# Fitting a nanobody to the strands and helix of L-PSP

An isoleucine sits on a strand of our target, a bacterial endoribonuclease L-PSP, with an aspartate beside it and a helix rich in charged residues nearby. This mix of greasy and polar surface is the site for a 120-residue nanobody. Every structure and binding outcome here comes from computation, and none has been measured in the lab.

The target sequence: MRIGIISENYFYSEEDGMTQIQRIDTNARLAEAVIYQGVVYFAGQVPETSVEQNTYEQTKEVLTLIDKLLEKIHSHKRRILNAQIFLANMQDYTLMNQAWDEWVDVQNPPARATVEAKLADPRWKVEIVITAAV

The starting nanobody: EVQLVESGGGLVQPGGSLRLSCAASGFTFSDYNMAWFRQAPGKEREFVAESYKSGSTLYGASVVGRFTMSRDDSKNTVYLQMNSLRAEDTAVYYCAAISSSGSRSSVKYWGQGTLVTVSS

Folding the sequences together gives this model.
């Protein structure tokens, strides 16, 4: 048998490319995006400039940040697979949904879960974790 | 005048390698993400690789592990090292400059393209 090169084909095949992990914008603690097998996992998105505003405004900012992340990796919100929403206070569910409903692609909505959680900064009223197809 | 000039394309056999270059002029190179796209006959333009200002590089799923992108800001040049070439890599390869500022990213400048043909 003359083929001792199966390992070389392994490194250069399209299937081998699908086992690669790509990490975008890393620091010592985290990456902003991690891509594996056609799925992107984004770091949790939180308000940056709207931290003194209500949950509607904070959610609008977070969704804008998500749009920018998706564009950066050449994806779109229509390709979002899952959205995990964390609210500091569940009483804000309606305010969050107002921003969400203005933004979501109604033809391609993601799977979604919303739960209450104490967030890492007390000014944050919302955090959203997204996975998407790439 | 802004110019992106690709070079290094040609005919190569499957399993072979090529190195593409893109020389940029007429804009502040360090302010842009630089990218490679490709277009095969009858197909839509496909993302290949992008070098971000942050130093990260993103590859398309069909080329990751086989292609390596690099940039040399001192020469205003980006490179694409293409290894383990396949017939499906046959395309015109375009260099692109993508604005990393503003609310939405888009290609601001396109090169004219260089043809890569992978054939026996």
């Amino acid at each position: 048998m003359r083929i001792g090169i199966i390992s070389e084909n392994y490194f250069y095949s399209e299937e081998d490319g699908m086992t690669q992990i790509q990490r975008i914008d890393t620091n010592a603690r985290l990456a902003e995006a991690v891509i594996y097998q056609g799925v992107v996992y984004f770091a949790g998105q939180v308000p940056e400039t709207s931290v003194e505003q209500n949950t509607y405004e904070q959610t609008k900012e977070v969704l804008t940040l998500i749009d920018k992340l998706l564009e950066k990796i050449h994806s779109h919100k229509r390709r979002i697979l899952n959205a995990q929403i964390f609210l500091a206070n569940m009483q804000d569910y309606t305010l969050m949904n107002q921003a969400w409903d203005e933004w979501v692609d109604v033809q391609n909505p993601p799977a979604r879960a919303t739960v209450e959680a104490k967030l890492a900064d007390p000014r944050w009223k919302v955090e959203i974790v997204i996975t998407a197809a790439v | 005048e802004v110019q992106l000039v690709e070079s290094g394309g040609g005919l190569v056999q499957p399993g072979g390698s090529l190195r593409l270059s893109c020389a940029a002029s007429g804009f502040t190179f360090s302010d842009y993400n630089m990218a490679w796209f490709r277009q095969a006959p009858g197909k839509e333009r496909e993302f290949v690789a992008e070098s971000y200002k942050s130093g990260s590089t993103l590859y398309g799923a069909s080329v990751v592990g086989r292609f390596t992108m690099s940039r040399d800001d001192s020469k205003n040049t980006v490179y694409l090292q293409m290894n383990s070439l396949r017939a499906e890599d046959t395309a015109v390869y375009y260099c692109a400059a993508i604005s990393s500022s503003g609310s939405r990213s888009s290609v601001k400048y396109w090169g004219q393209g260089t043809l890569v043909t992978v054939s026996s």

Residues are numbered sequentially along each chain, without an antibody numbering scheme. In the starting model, the binder's CDR2 loop covers that isoleucine, the target's Ile24, and reaches its Gln22, Asp25, Lys72, Ile73 and His74. The binder's CDR3 meets the target's helix at Glu71, with framework residues adding contacts around the rim.

Each trial puts mutations into the binder and compares the result with the reference, meaning the best design so far.

## The strand edge and the loops around it

In trial 1, S56I/S103Y is expected to weaken binding sharply. In the reference, the binder's Ser56 rests against the target's Ile24 and hydrogen bonds to Asp25, including its backbone, while Ser103 only grazes target residues Lys68 and Glu71. Isoleucine has no hydroxyl to offer the aspartate, and tyrosine adds considerable bulk beside the helix. Either could be the problem, but the variant has no reliable modelled pose to check.

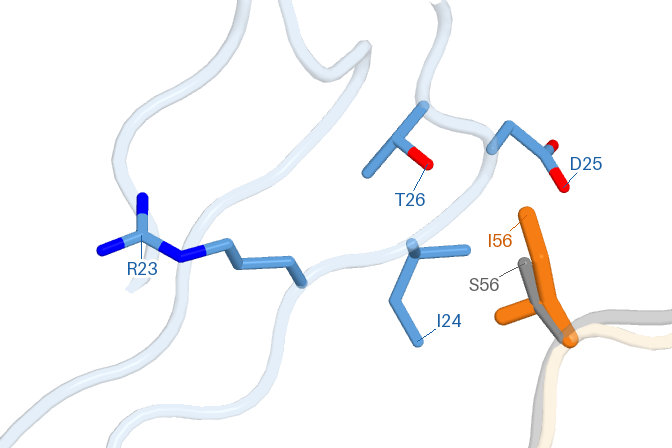
S56I laid onto the earlier design's pose near target residues Arg23, Ile24, Asp25 and Thr26, with the old side chain gray, the new one orange and the target's residues blue. Throughout, dashed lines are the polar contacts of just the one model drawn; only those that persist from model to model count as bonds in the text.

The binder bearing N33D/K108E, in trial 2, is predicted to stick to the target better than the reference. Neither position 33 in CDR1 nor position 108 in CDR3 makes steady contact with the target, before or after, so contacts do not explain the gain. Both mutations make the binder more negative, which might affect long-range attraction or the way its loops sit. The pair is carried forward.

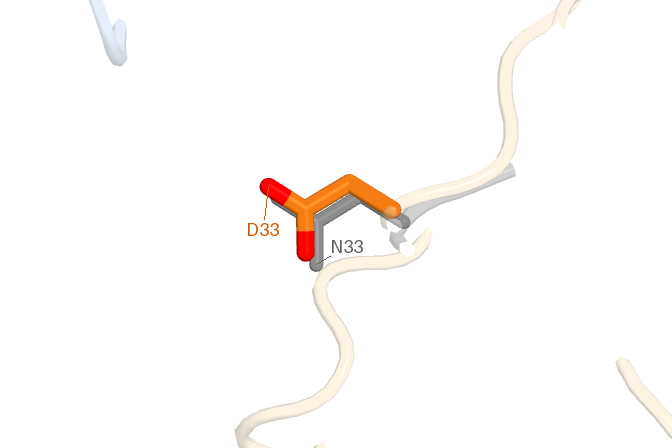
N33D, with no target residue close enough to be drawn.

Trial 3, L58E in the binder's CDR2, greatly weakens predicted binding. Leu58 normally lies against the target's Ile24 and Ile73, and with glutamate the model finds no convincing way to dock. The likely reason is that a carboxylate pressed against isoleucines gives up its surrounding water and gets no polar partner in return.

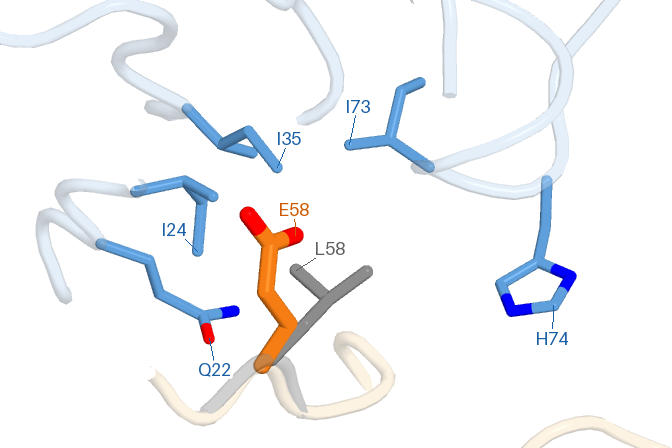
L58E laid onto the earlier design's pose, among target residues Gln22, Ile24, Ile35, Ile73 and His74.

In trial 4, the L58W/S103G variant outperforms the reference in computed binding. The binder's Trp58 keeps leucine's contacts with target Ile24 and Ile73 and extends to Ile35, a plausible benefit of laying a broad ring on a hydrophobic patch. Meanwhile, Gly103 brushes only the target's Lys68, where serine also brushed Glu71. The credit cannot be divided between the mutations, and both join the reference.

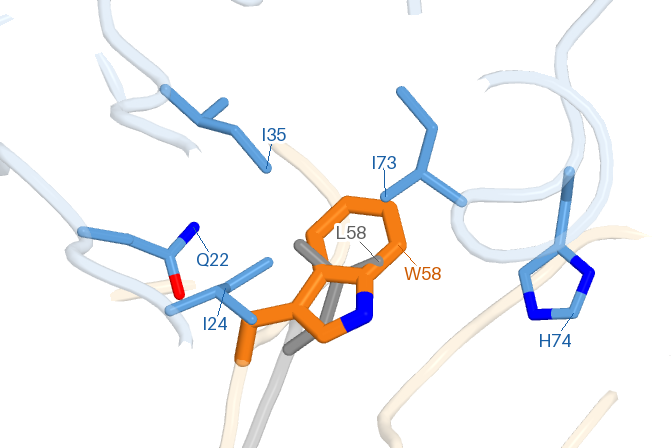
L58W with target residues Gln22, Ile24, Ile35, Ile73 and His74.

## The helix and the neighbouring isoleucines

For trial 5, G103S/S105G is expected to reduce binding substantially. The restored Ser103 again grazes the target's Lys68 and Glu71, and Gly105 keeps the backbone hydrogen bond that Ser105 makes to Glu71. The visible loss lies between them: the binder's Arg104, which forms a salt bridge with Glu71 in the current reference, no longer does so. Moving a glycine along the loop may change its preferred shape enough to displace an untouched neighbour.

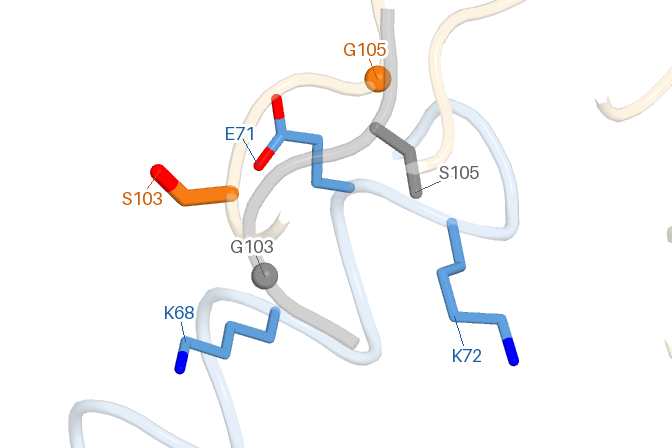
S105G and G103S beside target residues Lys68, Glu71 and Lys72.

With Y52I, in trial 6, the binder is predicted to hold the target far less well than the reference does. Its Tyr52 packs against target Ile24 and Lys72 and hydrogen bonds to the Lys72 backbone. Isoleucine is shorter, branched and unable to make that bond, and the variant yields no trustworthy pose. This single mutation suggests that hydrophobicity alone is not enough here.

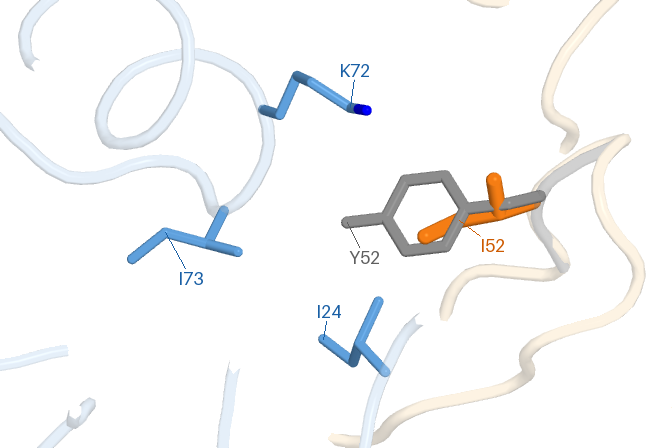
Y52I with target residues Ile24, Lys72 and Ile73.

Trial 7 brings W58Y/R104G, which severely weakens modelled binding. In the reference, the binder's Trp58 covers target Ile24, Ile35 and Ile73, while Arg104 leans on Lys68 and pairs with Glu71. Tyrosine offers a smaller ring with a polar tip, and glycine removes the other side chain altogether. With both ends of the interface altered and no dependable pose, neither mutation can be singled out.

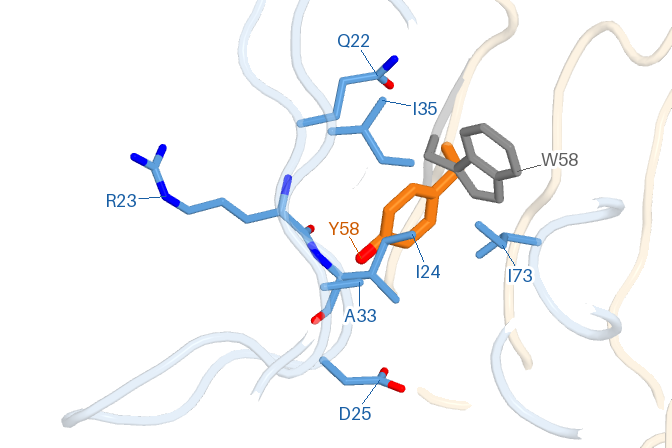
W58Y laid onto the earlier design's pose, with target residues including Gln22, Ile24, Ile35 and Ile73.

The S105T variant of trial 8 underperforms the reference in predicted binding. The binder's Thr105 packs against target Lys72, but the backbone hydrogen bond to Glu71 disappears. Farther away, the binder's Tyr59 stops packing against target Gln22. Threonine adds just a methyl group, but branching so near the backbone may nudge the loop and, with it, the way the whole nanobody sits.

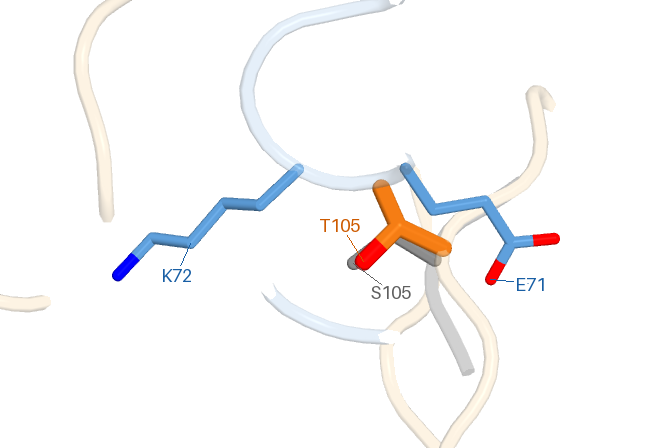
S105T next to target residues Glu71 and Lys72.

In trial 9, W58L/S105Q is expected to cut binding strength steeply. Back at leucine, binder position 58 holds on to target Ile24 and Ile73 but loses Ile35. Gln105 preserves the backbone bond to the target's Glu71 and adds packing against Glu71 and Lys72. Those additions do not rescue the pair. The result fits a useful role for tryptophan's reach, although glutamine could carry a cost of its own.

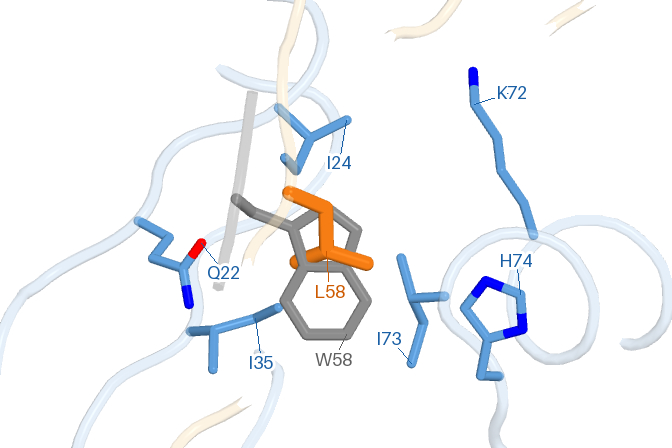
W58L among target residues Gln22, Ile24, Ile35, Lys72, Ile73 and His74.

## The CDR2 face

The binder carrying Y59H/G103F, in trial 10, is computed to bind much more weakly than the reference. Its His59 retains the backbone hydrogen bond to target Gln22 but loses the packing that tyrosine provides there. Phe103, for all its size, makes only glancing contact with the target's Lys68 and Glu71. The pair seems to give up useful packing and glycine's flexibility for very little.

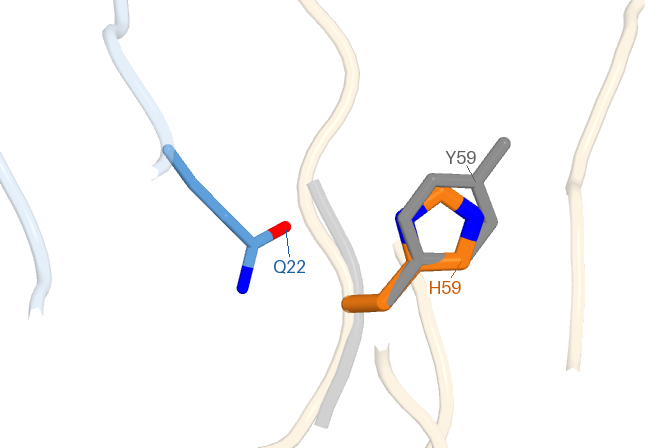
Y59H beside target residue Gln22.

Trial 11, Y52M in the binder's CDR2, causes a large drop in predicted binding. Methionine is long and flexible enough that it might follow tyrosine along the target's Ile24 and Lys72, yet no credible pose emerges. Like isoleucine, it lacks both the flat ring and the hydroxyl that can bond to the Lys72 backbone, so either feature, or both, may be needed.

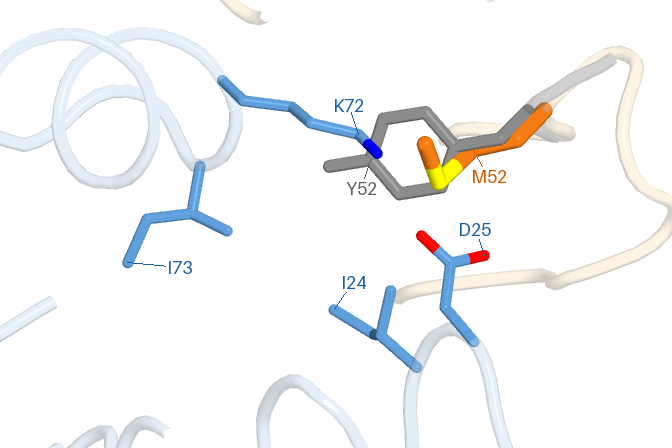
Y52M laid onto the earlier design's pose, near target residues Ile24, Asp25, Lys72 and Ile73.

In trial 12, modelled binding of the W58F/Y59S variant falls far short of the reference. The binder's Phe58 actually touches more of the target than tryptophan does, adding Gln22, His74 and Val134 to the isoleucine patch. Ser59 keeps the backbone bond to Gln22 but, like histidine, loses the packing. That shared loss makes position 59 a suspect, though it is never changed alone. Touching more residues need not mean fitting them better.

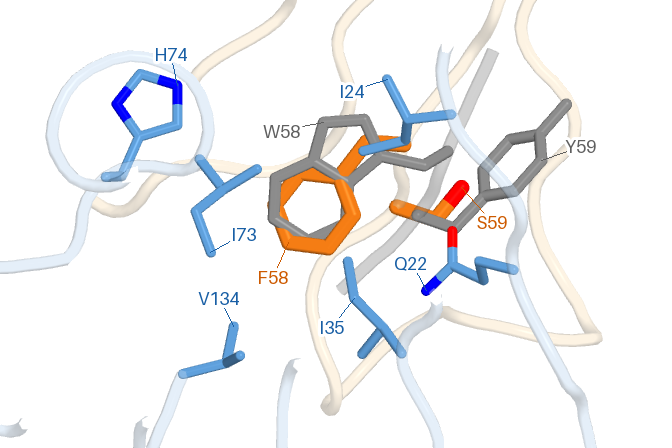
W58F and Y59S with target residues Gln22, Ile24, Ile35, Ile73, His74 and Val134.

## Along the helix and back to the polar rim

In trial 13, R104W is expected to improve binding. The binder's Arg104 packs against target Lys68 and forms the salt bridge with Glu71. Trp104 gives up that bridge, stays on Lys68 and spreads along the helix to Thr64 and Asp67. Exposed salt bridges compete with water and often contribute little, so a broad ring on the carbon-rich parts of these side chains may be the better bargain. This gain belongs to one mutation, and Trp104 enters the reference.

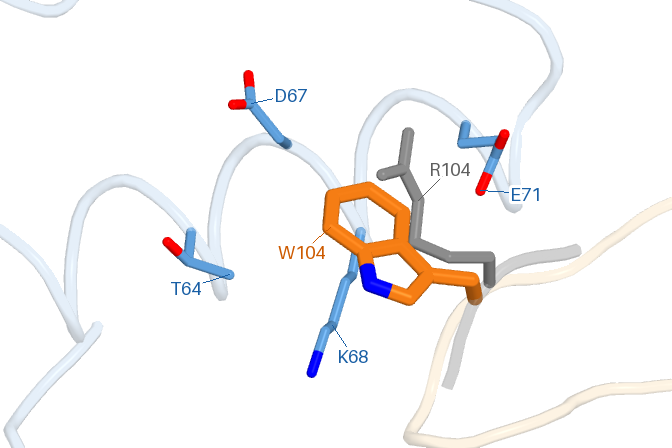
R104W against target residues Thr64, Asp67, Lys68 and Glu71.

The binder bearing Y52F/G103S, in trial 14, is predicted to grip the target far more weakly than the reference. Its Phe52 still packs against target Ile24 and Lys72 but, lacking the hydroxyl, loses the bond to the Lys72 backbone. Ser103 skims the target's Glu71 instead of Lys68, and the binder's Trp104 loses touch with Asp67. The missing hydroxyl is common to every substitution tried at 52. However, Ser103 also accompanies a disturbed position 104 in trial 5, so both mutations may contribute.

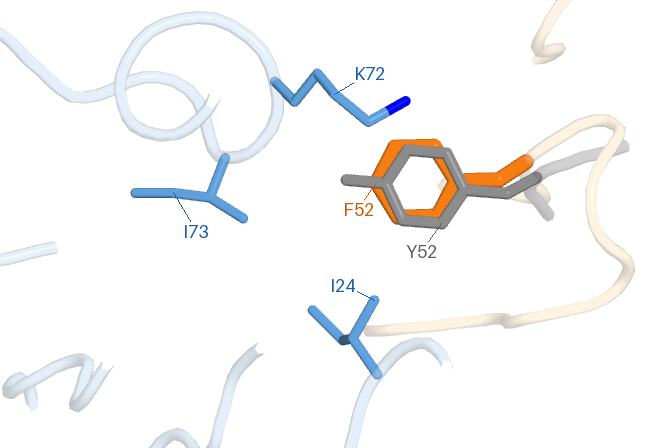
Y52F with target residues Ile24, Lys72 and Ile73.

Trial 15, E50S/S54N in the binder's CDR2, lowers computed binding. Ser50 still hydrogen bonds to the target's His74, and Asn54 to its Asp25, just as the residues they replace do. The only contact lost is the packing of the binder's Ser56 against target Ile24. A small shift of the loop, or the loss of glutamate's charge beside the histidine, could account for the decline.

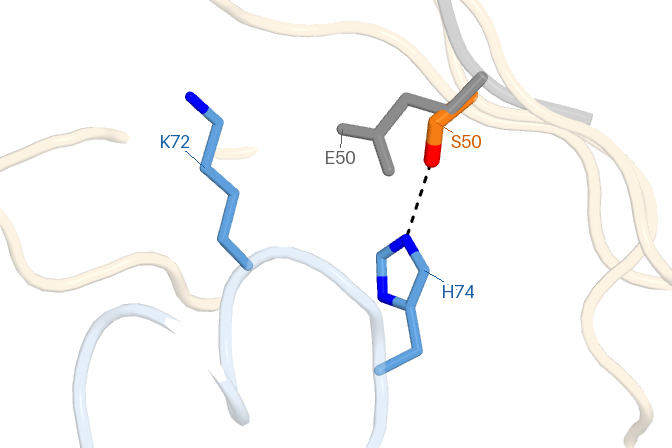
E50S near target residues Lys72 and His74.

## What this target wants

The best design overall is the one from trial 13, which carries N33D/L58W/S103G/R104W/K108E. It has a confidently modelled interface and is predicted to bind far better than the starting nanobody.

Its sequence: EVQLVESGGGLVQPGGSLRLSCAASGFTFSDYDMAWFRQAPGKEREFVAESYKSGSTWYGASVVGRFTMSRDDSKNTVYLQMNSLRAEDTAVYYCAAISSSGGWSSVEYWGQGTLVTVSS

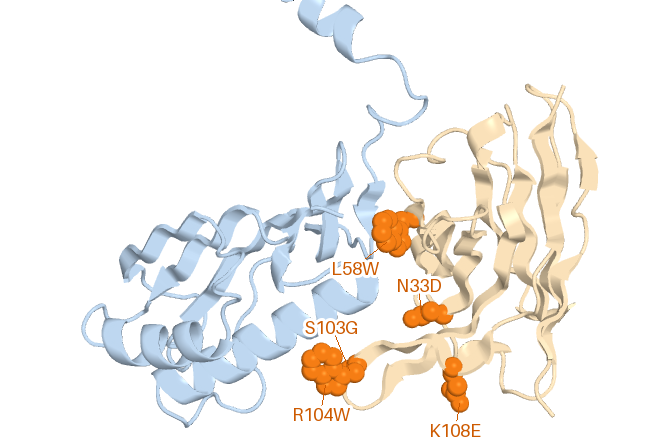
The whole final complex, with the target pale blue, the binder pale orange and the side chains that differ from the start as orange spheres.

The predictions favor an interface built around large aromatic side chains. The binder's Trp58 covers the target's Ile24, Ile35 and Ile73, and Trp104 lies along the helix at Thr64, Asp67 and Lys68. Tyr52 supplies both a ring for target Ile24 and Lys72 and a hydroxyl for the Lys72 backbone, while Tyr59 packs against Gln22. The evidence is cleanest at binder positions 52 and 104, since Trp58 arrives with a partner mutation and Tyr59 is only replaced in pairs.

Around these, the models favor small or polar binder residues: Ser54 and Ser56 at the target's Asp25, Glu50 at His74, and a compact CDR3 with Gly103 and Ser105, whose backbone bonds to target Lys68 through Gly102 and to Glu71 through Ser105. In the framework, Phe47 rests on the target's His74, and Val64 on its Gly17, Gln20 and Gln22. Asp33 and Glu108 are favored as a pair, for reasons the contacts leave open.

The predictions argue against a negative charge at binder position 58, against trading Tyr52 for a purely nonpolar side chain, and against threonine at 105. More tentatively, they discourage shrinking the residues at 58 and 59 or adding bulk at 56 and 103.